# Side-chain substitutions in a nanobody directed at a PqqD family protein

A tyrosine on a β-strand offered a binder both its aromatic ring and its backbone at this site on the target, a PqqD family protein from an Alphaproteobacteria bacterium. All structures and changes in binding described here were computed by a model, and none was measured.

Target sequence: MALLRRNPDMTVTTLEDGTFVVDPSTQAIFYLDTLAGGVWTALAEPMSAADLEALLLDAFPDRPRDTIIADLTALLRSMTERGLLLTSSD

Starting nanobody sequence: QVQLVESGGGSVQAGGSLRLSCAASGSISFIKFMGWYRQAPGKQRELVAAISKGGRTNYADFVKGRFTISRDNAKNTVYLQMNSLKPEDTAVYYCKAISYEGRPFAEVEIYWGQGTQVTVSS

Predicted starting complex, target first:
């Protein structure tokens, strides 16, 4: 089972309107809203995509399940493609 | 693309006032913050003041009480009213805009103006 984790090279600043992640190698800056910021926070320790899904479904019981699952899937793909998240064997 | 044009810089005696303007044009719909930074010779660029689209302001500790940032949303222009100017305020002042879409994960775009010189004589 693959685990997702934060790229340790990234730096993070949390502001009133969201979380900002900086890639110091490219100077790219990424905005993370409350959902994406929550994923980043949860990945203080490596987690599988399935474990993240379960965590978010529990944390956001008022949001539609199918919406959470689709948003998380797209989010994890995008964050991994841009190098914010890394994958590894558990 | 966003273009930022500063104006209003110049020379003034210590204790005087200047008003800087920064007009934004181009793809401005996702601008979330605009603000002013300054850079004195041999120094790093530093925040002076910023204002959000909703009007919330943030000031560096060294300029609170003397400078006021404001925004005219109809003109997409921000202003920096600088009062009680000191020689240590001498610097090039740069306008900055921060733009990003309001989706869960988005790359932030940063835009800078060309800078306007402020010189304060003792």
């Amino acid at each position: 089972m693959a685990l997702l984790r934060r790229n340790p090279d990234m730096t993070v600043t949390t502001l009133e309107d969201g979380t900002f992640v900086v890639d110091p190698s490219t100077q790219a800056i990424f905005y993370l809203d409350t959902l994406a910021g929550g994923v980043w926070t949860a990945l203080a320790e490596p987690m599988s995509a399935a474990d993240l899904e379960a965590l978010l479904l529990d944390a956001f019981p008022d949001r539609p399940r199918d919406t959470i699952i689709a948003d998380l899937t797209a989010l994890l793909r995008s964050m991994t493609e841009r190098g914010l998240l890394l994958t590894s064997s558990d | 693309q966003v273009q930022l044009v500063e104006s209003g810089g110049g020379s003034v005696q210590a204790g005087g006032s200047l008003r800087l303007s920064c007009a934004a044009s181009g793809s401005i719909s996702f601008i979330k913050f605009m603000g002013w930074y300054r850079q004195a010779p041999g120094k790093q660029r530093e925040l002076v003041a910023a204002i959000s689209k909703g009007g919330r302001t943030n000031y560096a500790d060294f300029v609170k009480g003397r400078f006021t940032i404001s925004r005219d949303n109809a003109k997409n222009t921000v202003y920096l009213q600088m009062n009680s100017l000191k020689p240590e305020d001498t610097a090039v002042y740069y306008c900055k805009a921060i733009s990003y879409e309001g989706r869960p994960f988005a790359e932030v775009e940063i835009y800078w103006g060309q800078g306007t010189q402020v010189t304060v004589s003792s």

Residues were numbered sequentially along each chain, without an antibody numbering scheme. In the binder's CDR3 loop, Pro104, Ala106 and Val108 formed backbone hydrogen bonds with target Asp33, Tyr31 and Ile29, respectively, while binder Phe105 lay in a pocket between the target's strand and a helix. Each variant was built from the running best, initially this starting design, and compared with it.

## 1. Phe33Glu, Gly102Leu and Glu109Asp

The variant combining Phe33Glu, Gly102Leu and Glu109Asp came out ahead in the prediction. In CDR3, Leu102 rested against target Tyr31, where glycine had made no lasting contact. CDR1 position 33 gave up its contact with target Asp17, and CDR3 position 109 remained unengaged. The added hydrophobic packing was a plausible but untested cause. All three substitutions were carried forward.

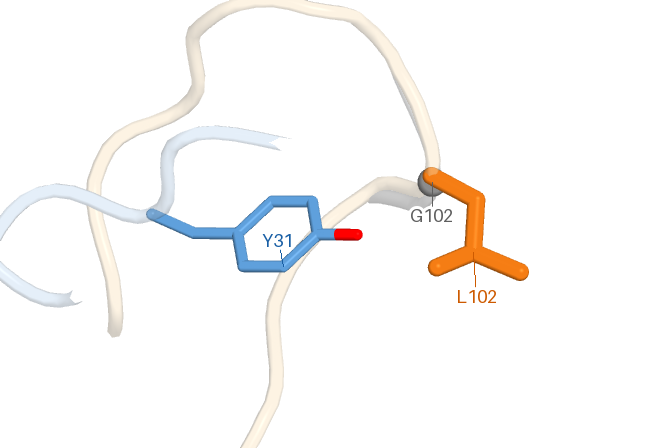
Gly102Leu beside target Tyr31, with the old side chain in gray, the new one in orange and target residues in blue. Each close-up shows one of several predicted models, with close polar atoms joined by dashes; the text counts only contacts that most of the models share.

## 2. Phe105Val and Glu107Leu

With Phe105Val and Glu107Leu, the nanobody was predicted to bind far worse, and the model could not place it reliably. Phe105 had contacted target Phe30, Leu32, Leu75, Ser78, Met79, Arg82 and Leu84, and Glu107 had formed a salt bridge with target Arg82. Valine probably underfilled the pocket, while leucine could not pair with a charge.

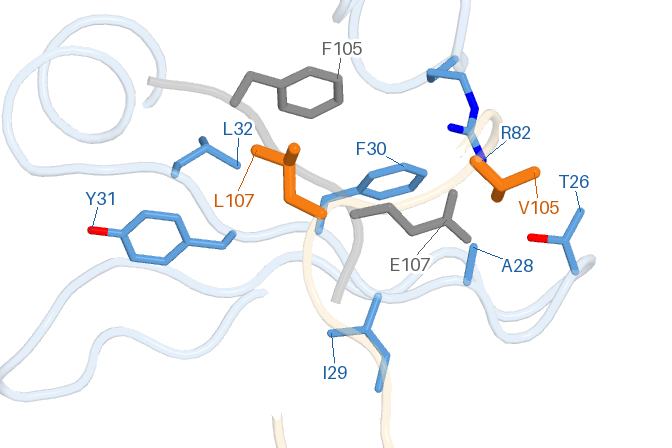
Phe105Val and Glu107Leu, overlaid on the earlier pose, near target Phe30, Leu32 and Arg82.

## 3. Arg56Tyr, Arg103Asn and Val108Leu

Arg56Tyr, Arg103Asn and Val108Leu together underperformed severely in silico, leaving the binding orientation uncertain. In CDR2, Arg56 had formed a salt bridge with target Glu16, which tyrosine could not replace. Val108 had nestled against target Phe20, Ile29, Phe30 and Tyr31, where leucine may have been too long. Arg103 had only grazed the target.

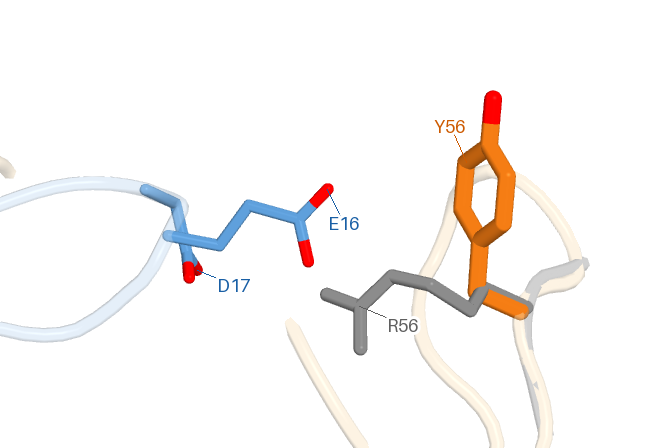
Arg56Tyr, overlaid on the earlier pose, near target Glu16 and Asp17.

## 4. Phe105Asp and Val108Tyr

Phe105Asp with Val108Tyr made binding much less likely, by the model, and no dependable complex emerged. Aspartate would have buried a charge in a largely hydrophobic pocket, and tyrosine may have crowded the target strand to which Val108 had been hydrogen-bonded.

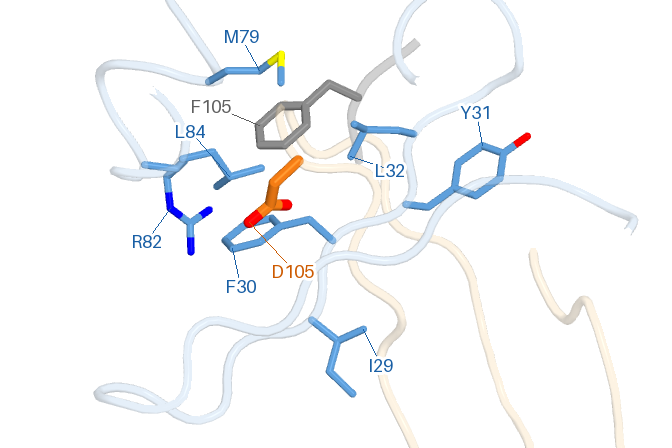
Phe105Asp, overlaid on the earlier pose, among target Phe30, Leu32 and Met79.

## 5. Tyr100Gln, Leu102Arg and Phe105Ile

The variant carrying Tyr100Gln, Leu102Arg and Phe105Ile fell far behind in the prediction and had no well-defined placement. In CDR3, Tyr100 had lain against target Phe20 and Tyr31 and hydrogen-bonded to target Asp17. Polar replacements at 100 and 102 probably suited this aromatic patch poorly, although the pocket residue changed too.

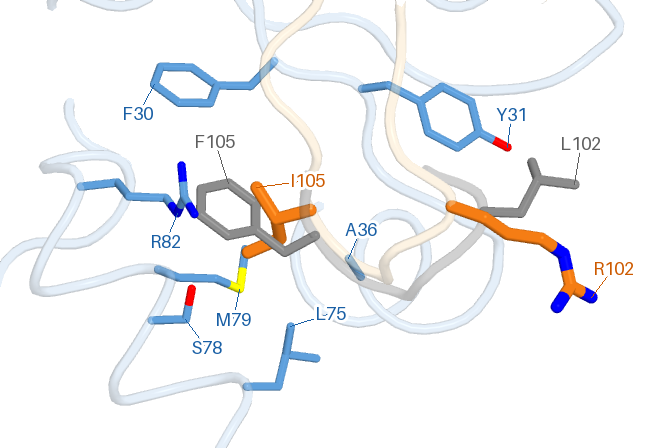
Phe105Ile and Leu102Arg with target Phe30, Tyr31 and Met79.

## 6. Arg56Trp, Phe105Leu and Val108Leu

After Arg56Trp, Phe105Leu and Val108Leu, predicted binding was far worse. Tryptophan removed the charge facing target Glu16, and the leucines reshaped the side chains facing the pocket and the strand. Without a trustworthy structure or single substitutions, these effects could not be separated.

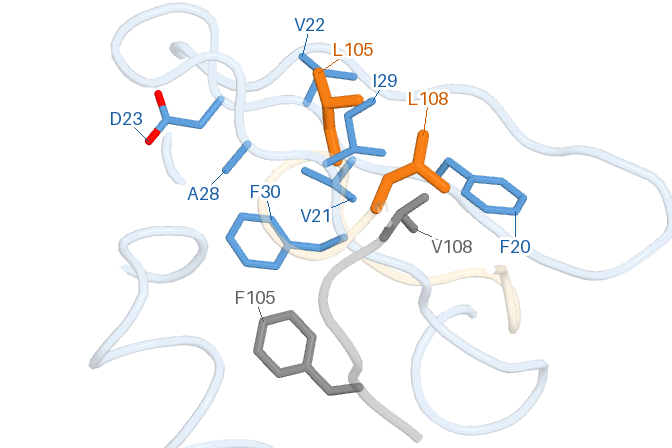
Phe105Leu and Val108Leu, overlaid on the earlier pose, near target Phe20, Ile29 and Phe30.

## 7. Phe105Tyr and Ile110Tyr

Phe105Tyr and Ile110Tyr left the nanobody much less likely to bind, by the model, which found no convincing arrangement. Ile110, in CDR3, had only brushed target Ile29. Burying a hydroxyl in the pocket at 105 may have been costly, as may the extra bulk at 110.

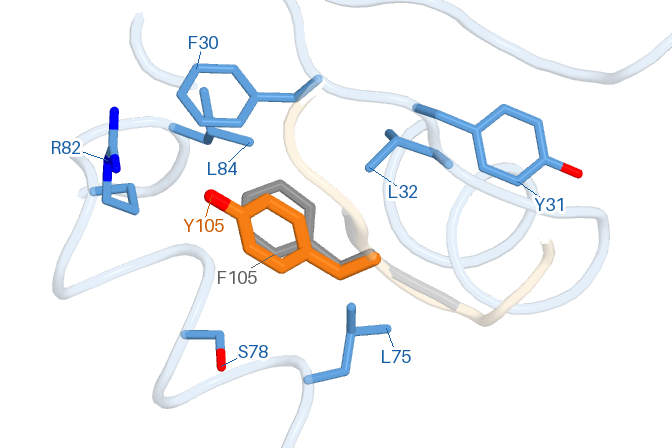
Phe105Tyr among target Phe30, Leu32, Leu75 and Leu84.

## 8. Arg56Gly, Tyr100Gly and Val108Gln

The combination of Arg56Gly, Tyr100Gly and Val108Gln underperformed heavily in silico and could not be positioned with confidence. The glycines removed side chains that had engaged target Glu16, Asp17, Phe20 and Tyr31, and glutamine put a polar amide where valine had packed. Several parts of the interface were probably weakened at once.

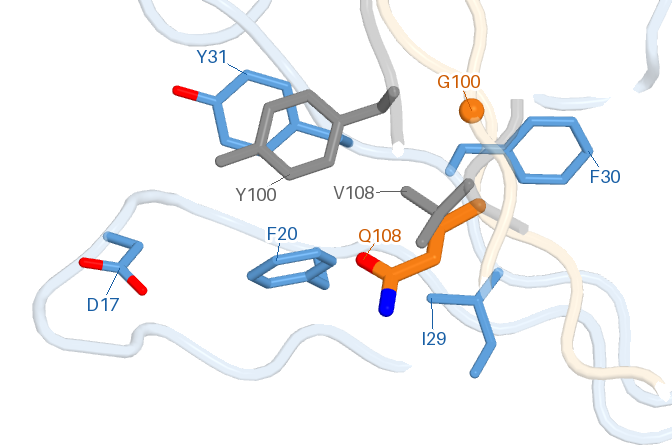
Val108Gln and Tyr100Gly with target Asp17, Phe20, Ile29 and Tyr31.

## 9. Pro104Trp and Val108Thr

Pro104Trp with Val108Thr came out far behind in the prediction, with the complex unresolved. Proline had sat against target Asp33, and its rigidity may have supported their backbone hydrogen bond. Threonine preserved valine's shape but would have presented a hydroxyl to a hydrophobic surface.

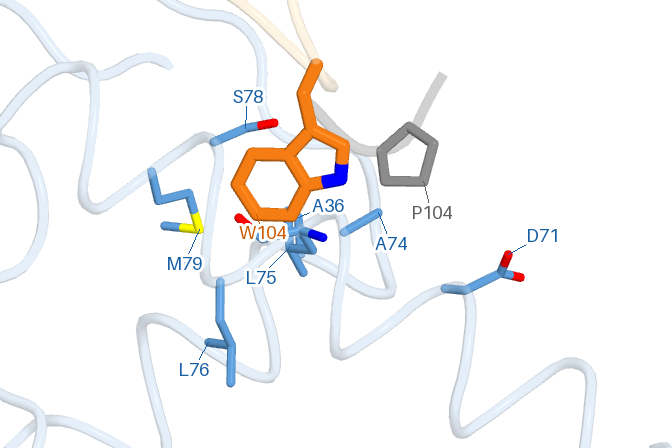
Pro104Trp, overlaid on the earlier pose, near target Ala36, Leu75 and Ser78.

## 10. Tyr100Phe and Phe105Val

The Tyr100Phe and Phe105Val variant was predicted to bind worse. Phe100 still met target Phe20 and Tyr31 but lacked the hydroxyl that had bonded to Asp17. Val105 touched target Phe30, Leu32 and Arg82 without reaching Leu75, Ser78, Met79 or Leu84, consistent with an underfilled pocket. Binder Glu107 also lost its salt bridge with target Arg82.

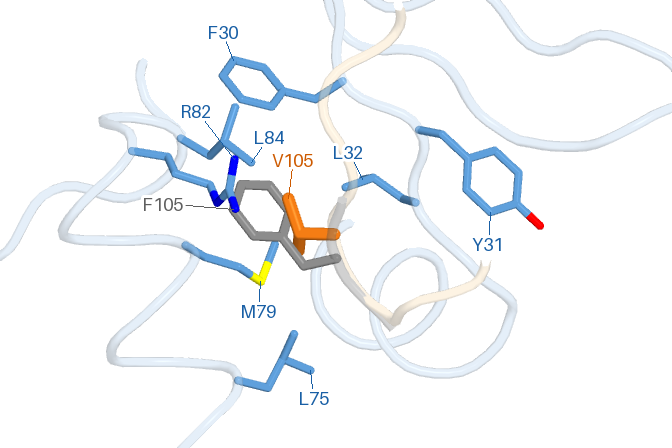
Phe105Val with target Phe30, Leu32, Met79 and Arg82.

## 11. Phe105Val and Val108Leu

Pairing Phe105Val with Val108Leu made predicted binding far worse and gave no reliable structure. Variant 10 had shared Val105 yet retained a defined interface. In that setting, lengthening the side chain against target Phe20 and Ile29 therefore appeared more damaging than removing the hydroxyl of binder Tyr100.

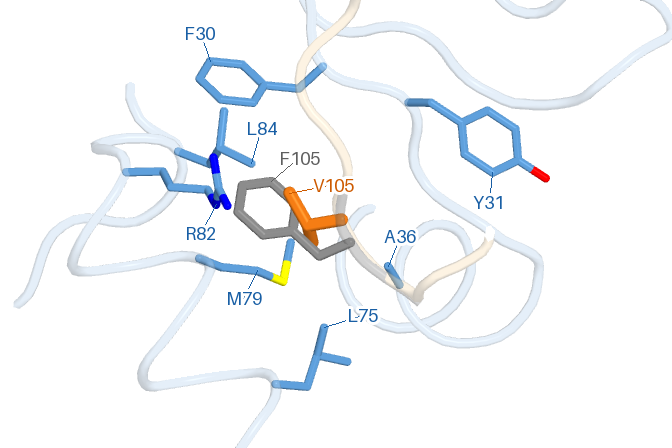
Phe105Val with target Phe30, Ala36, Leu75 and Leu84.

## 12. Thr57Leu and Phe105Leu

With Thr57Leu and Phe105Leu, the nanobody outperformed the running best, still variant 1, in silico. Leu105 made fewer contacts than phenylalanine but spanned the pocket from target Phe30 and Leu32 to Ser78 and Met79. CDR2 position 57 had no persistent contact before or after. Leucine may have fitted the pocket more comfortably, but the contacts did not explain the gain. Both substitutions were kept.

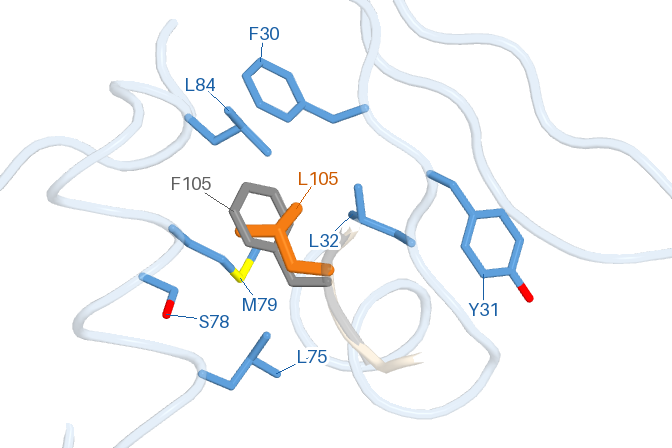
Phe105Leu among target Phe30, Leu32, Ser78 and Met79.

## 13. Tyr100Arg and Leu105Ile

Tyr100Arg and Leu105Ile put the design far behind in the prediction. Arg100 gained a salt bridge with target Asp17 but lost Phe20, and binder Leu102 parted from target Tyr31. Ile105 exchanged target Leu32 and Ser78 for Leu75 and Leu84, while binder Arg103 approached the similarly charged target Arg82. Lost packing and repulsion may have outweighed the new ion pair.

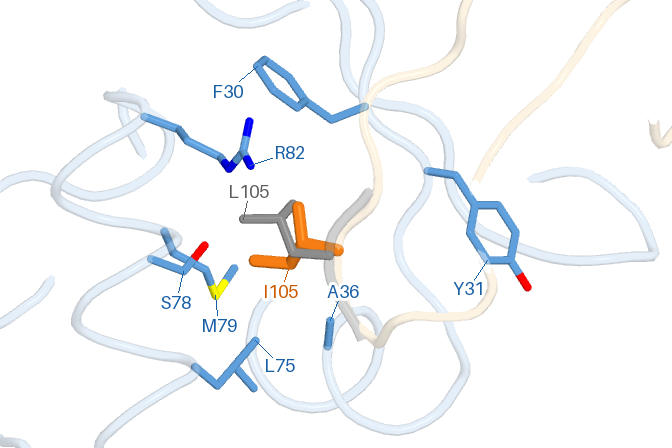
Leu105Ile with target Phe30, Leu75, Met79 and Arg82.

## 14. Tyr100Phe and Leu105Phe

Introducing Tyr100Phe and Leu105Phe made the nanobody much less likely to bind, by the model. Phe105 recovered its broad pocket contacts, and Phe100 met target Phe20 and Tyr31 just as tyrosine had. The hydrogen bond to target Asp17 was already absent from the running best, so the contacts left this decline unexplained.

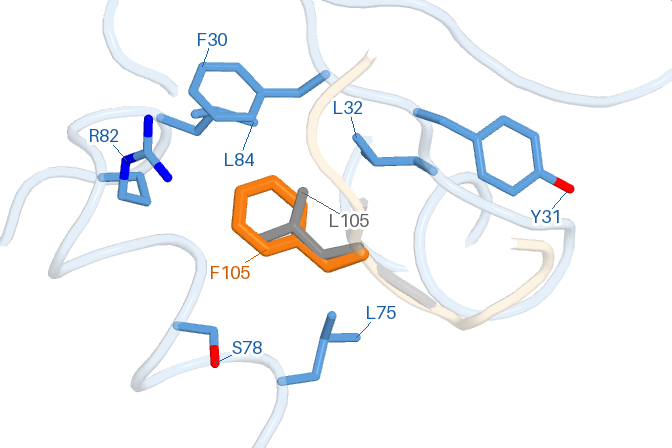
Leu105Phe among target Phe30, Leu32, Leu75 and Leu84.

## 15. Lys32Gln and Glu107Asp

The variant bearing Lys32Gln and Glu107Asp was predicted to bind better. The shorter Asp107 retained the salt bridge with target Arg82 while leaving Phe30, and binder Ile110 settled against target Ile29. CDR1 position 32 made no stable contact in either form. The shorter acid may have let the loop sit more favorably, although neither substitution was tested alone. Both entered the running best.

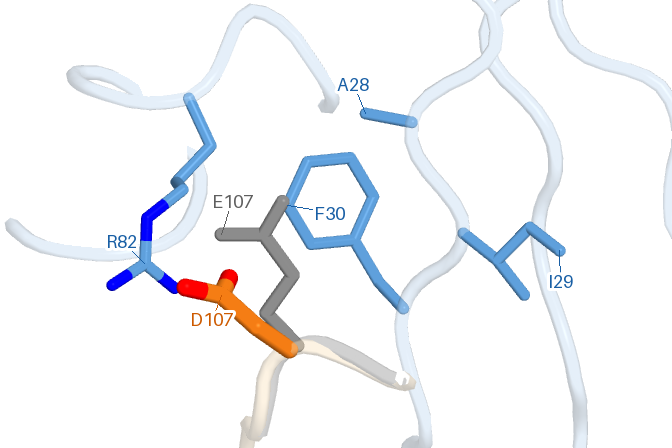
Glu107Asp with target Ile29, Phe30 and Arg82.

## 16. Arg56Lys and Asp107Thr

Arg56Lys with Asp107Thr underperformed by a wide margin in silico. Lys56 preserved the salt bridge with target Glu16, whereas neutral Thr107 lost the one with target Arg82 and only skimmed Ile29 and Phe30. Binder Leu105 shifted from target Phe30 and Leu32 toward Leu75 and Arg82. These changes suggested that the missing acid was the likelier cause.

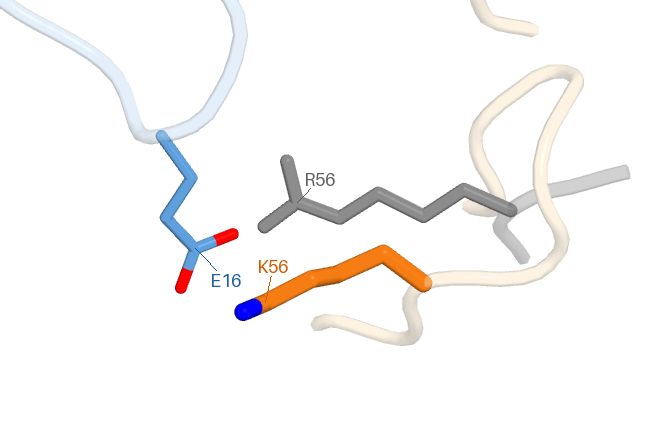
Arg56Lys beside target Glu16.

## 17. Tyr100Leu and Val108Ile

Following Tyr100Leu and Val108Ile, the design came out far behind in the prediction, with no settled orientation. Both original residues had leaned on target Phe20 and Tyr31. Because the replacements were hydrophobic, shape probably mattered: leucine lacked a flat ring, and isoleucine added a carbon beside the paired backbones.

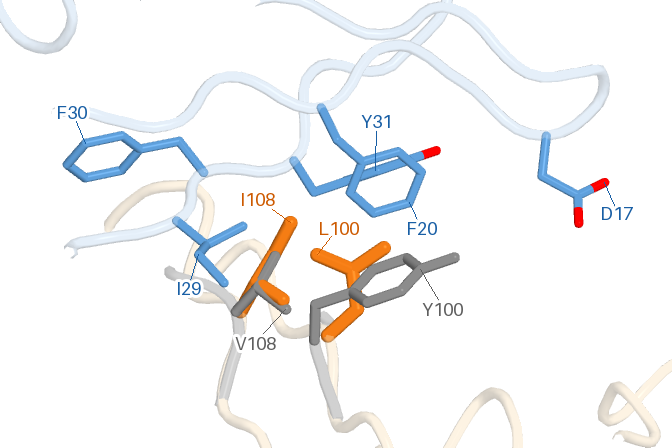
Val108Ile and Tyr100Leu, overlaid on the earlier pose, near target Phe20, Ile29 and Tyr31.

## 18. Ala106Phe and Val108Ile

Ala106Phe and Val108Ile gave a nanobody predicted to bind far worse, whose position on the target was uncertain. Ala106 and Val108 had both packed against the target strand while bonding to its backbone. Larger side chains may have held the backbones too far apart.

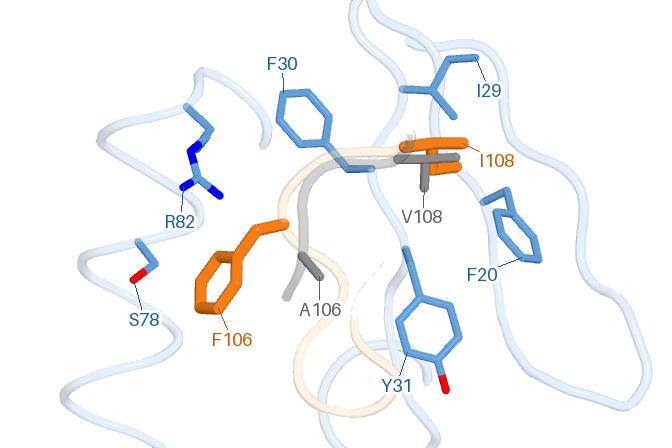
Val108Ile and Ala106Phe, overlaid on the earlier pose, near target Ile29, Phe30 and Tyr31.

## What the predictions favored

Variant 15 was the best overall and was predicted to bind far better than the start. It carried Lys32Gln, Phe33Glu, Thr57Leu, Gly102Leu, Phe105Leu, Glu107Asp and Glu109Asp.

Final sequence: QVQLVESGGGSVQAGGSLRLSCAASGSISFIQEMGWYRQAPGKQRELVAAISKGGRLNYADFVKGRFTISRDNAKNTVYLQMNSLKPEDTAVYYCKAISYELRPLADVDIYWGQGTQVTVSS

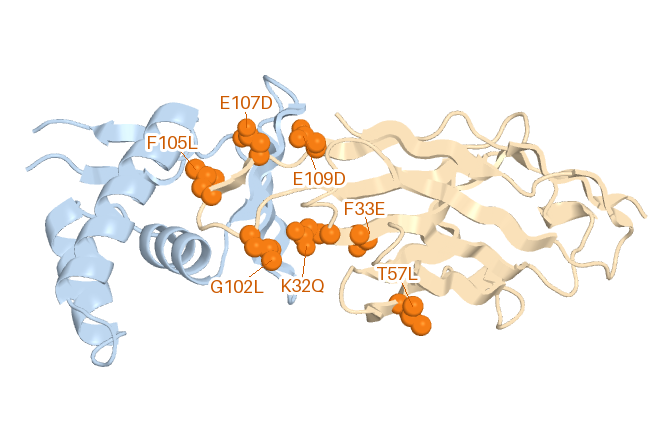
The final complex, with the target in pale blue, the binder in pale orange and side chains differing from the start as orange spheres.

The predictions favored a CDR3 that paired with the target backbone through Pro104, a small Ala106 and Val108. Beside these, they favored tyrosine at 100 against target Phe20 and Tyr31, leucine at 102 against the same Tyr31, and leucine at 105 in the pocket, where phenylalanine also gave a defined interface. Complementary charges completed the site: a basic residue at 56 for target Glu16, and an acid at 107, aspartate in the best design, for target Arg82.

Because substitutions always came in groups, these preferences remained inferences. The predictions argued against designs with valine, isoleucine or polar groups at 105, a neutral residue at 107, or a replacement for Tyr100. Most consistently, they favored keeping Val108, since every variant that altered it, even conservatively, fell far behind and lost a reliable modelled complex.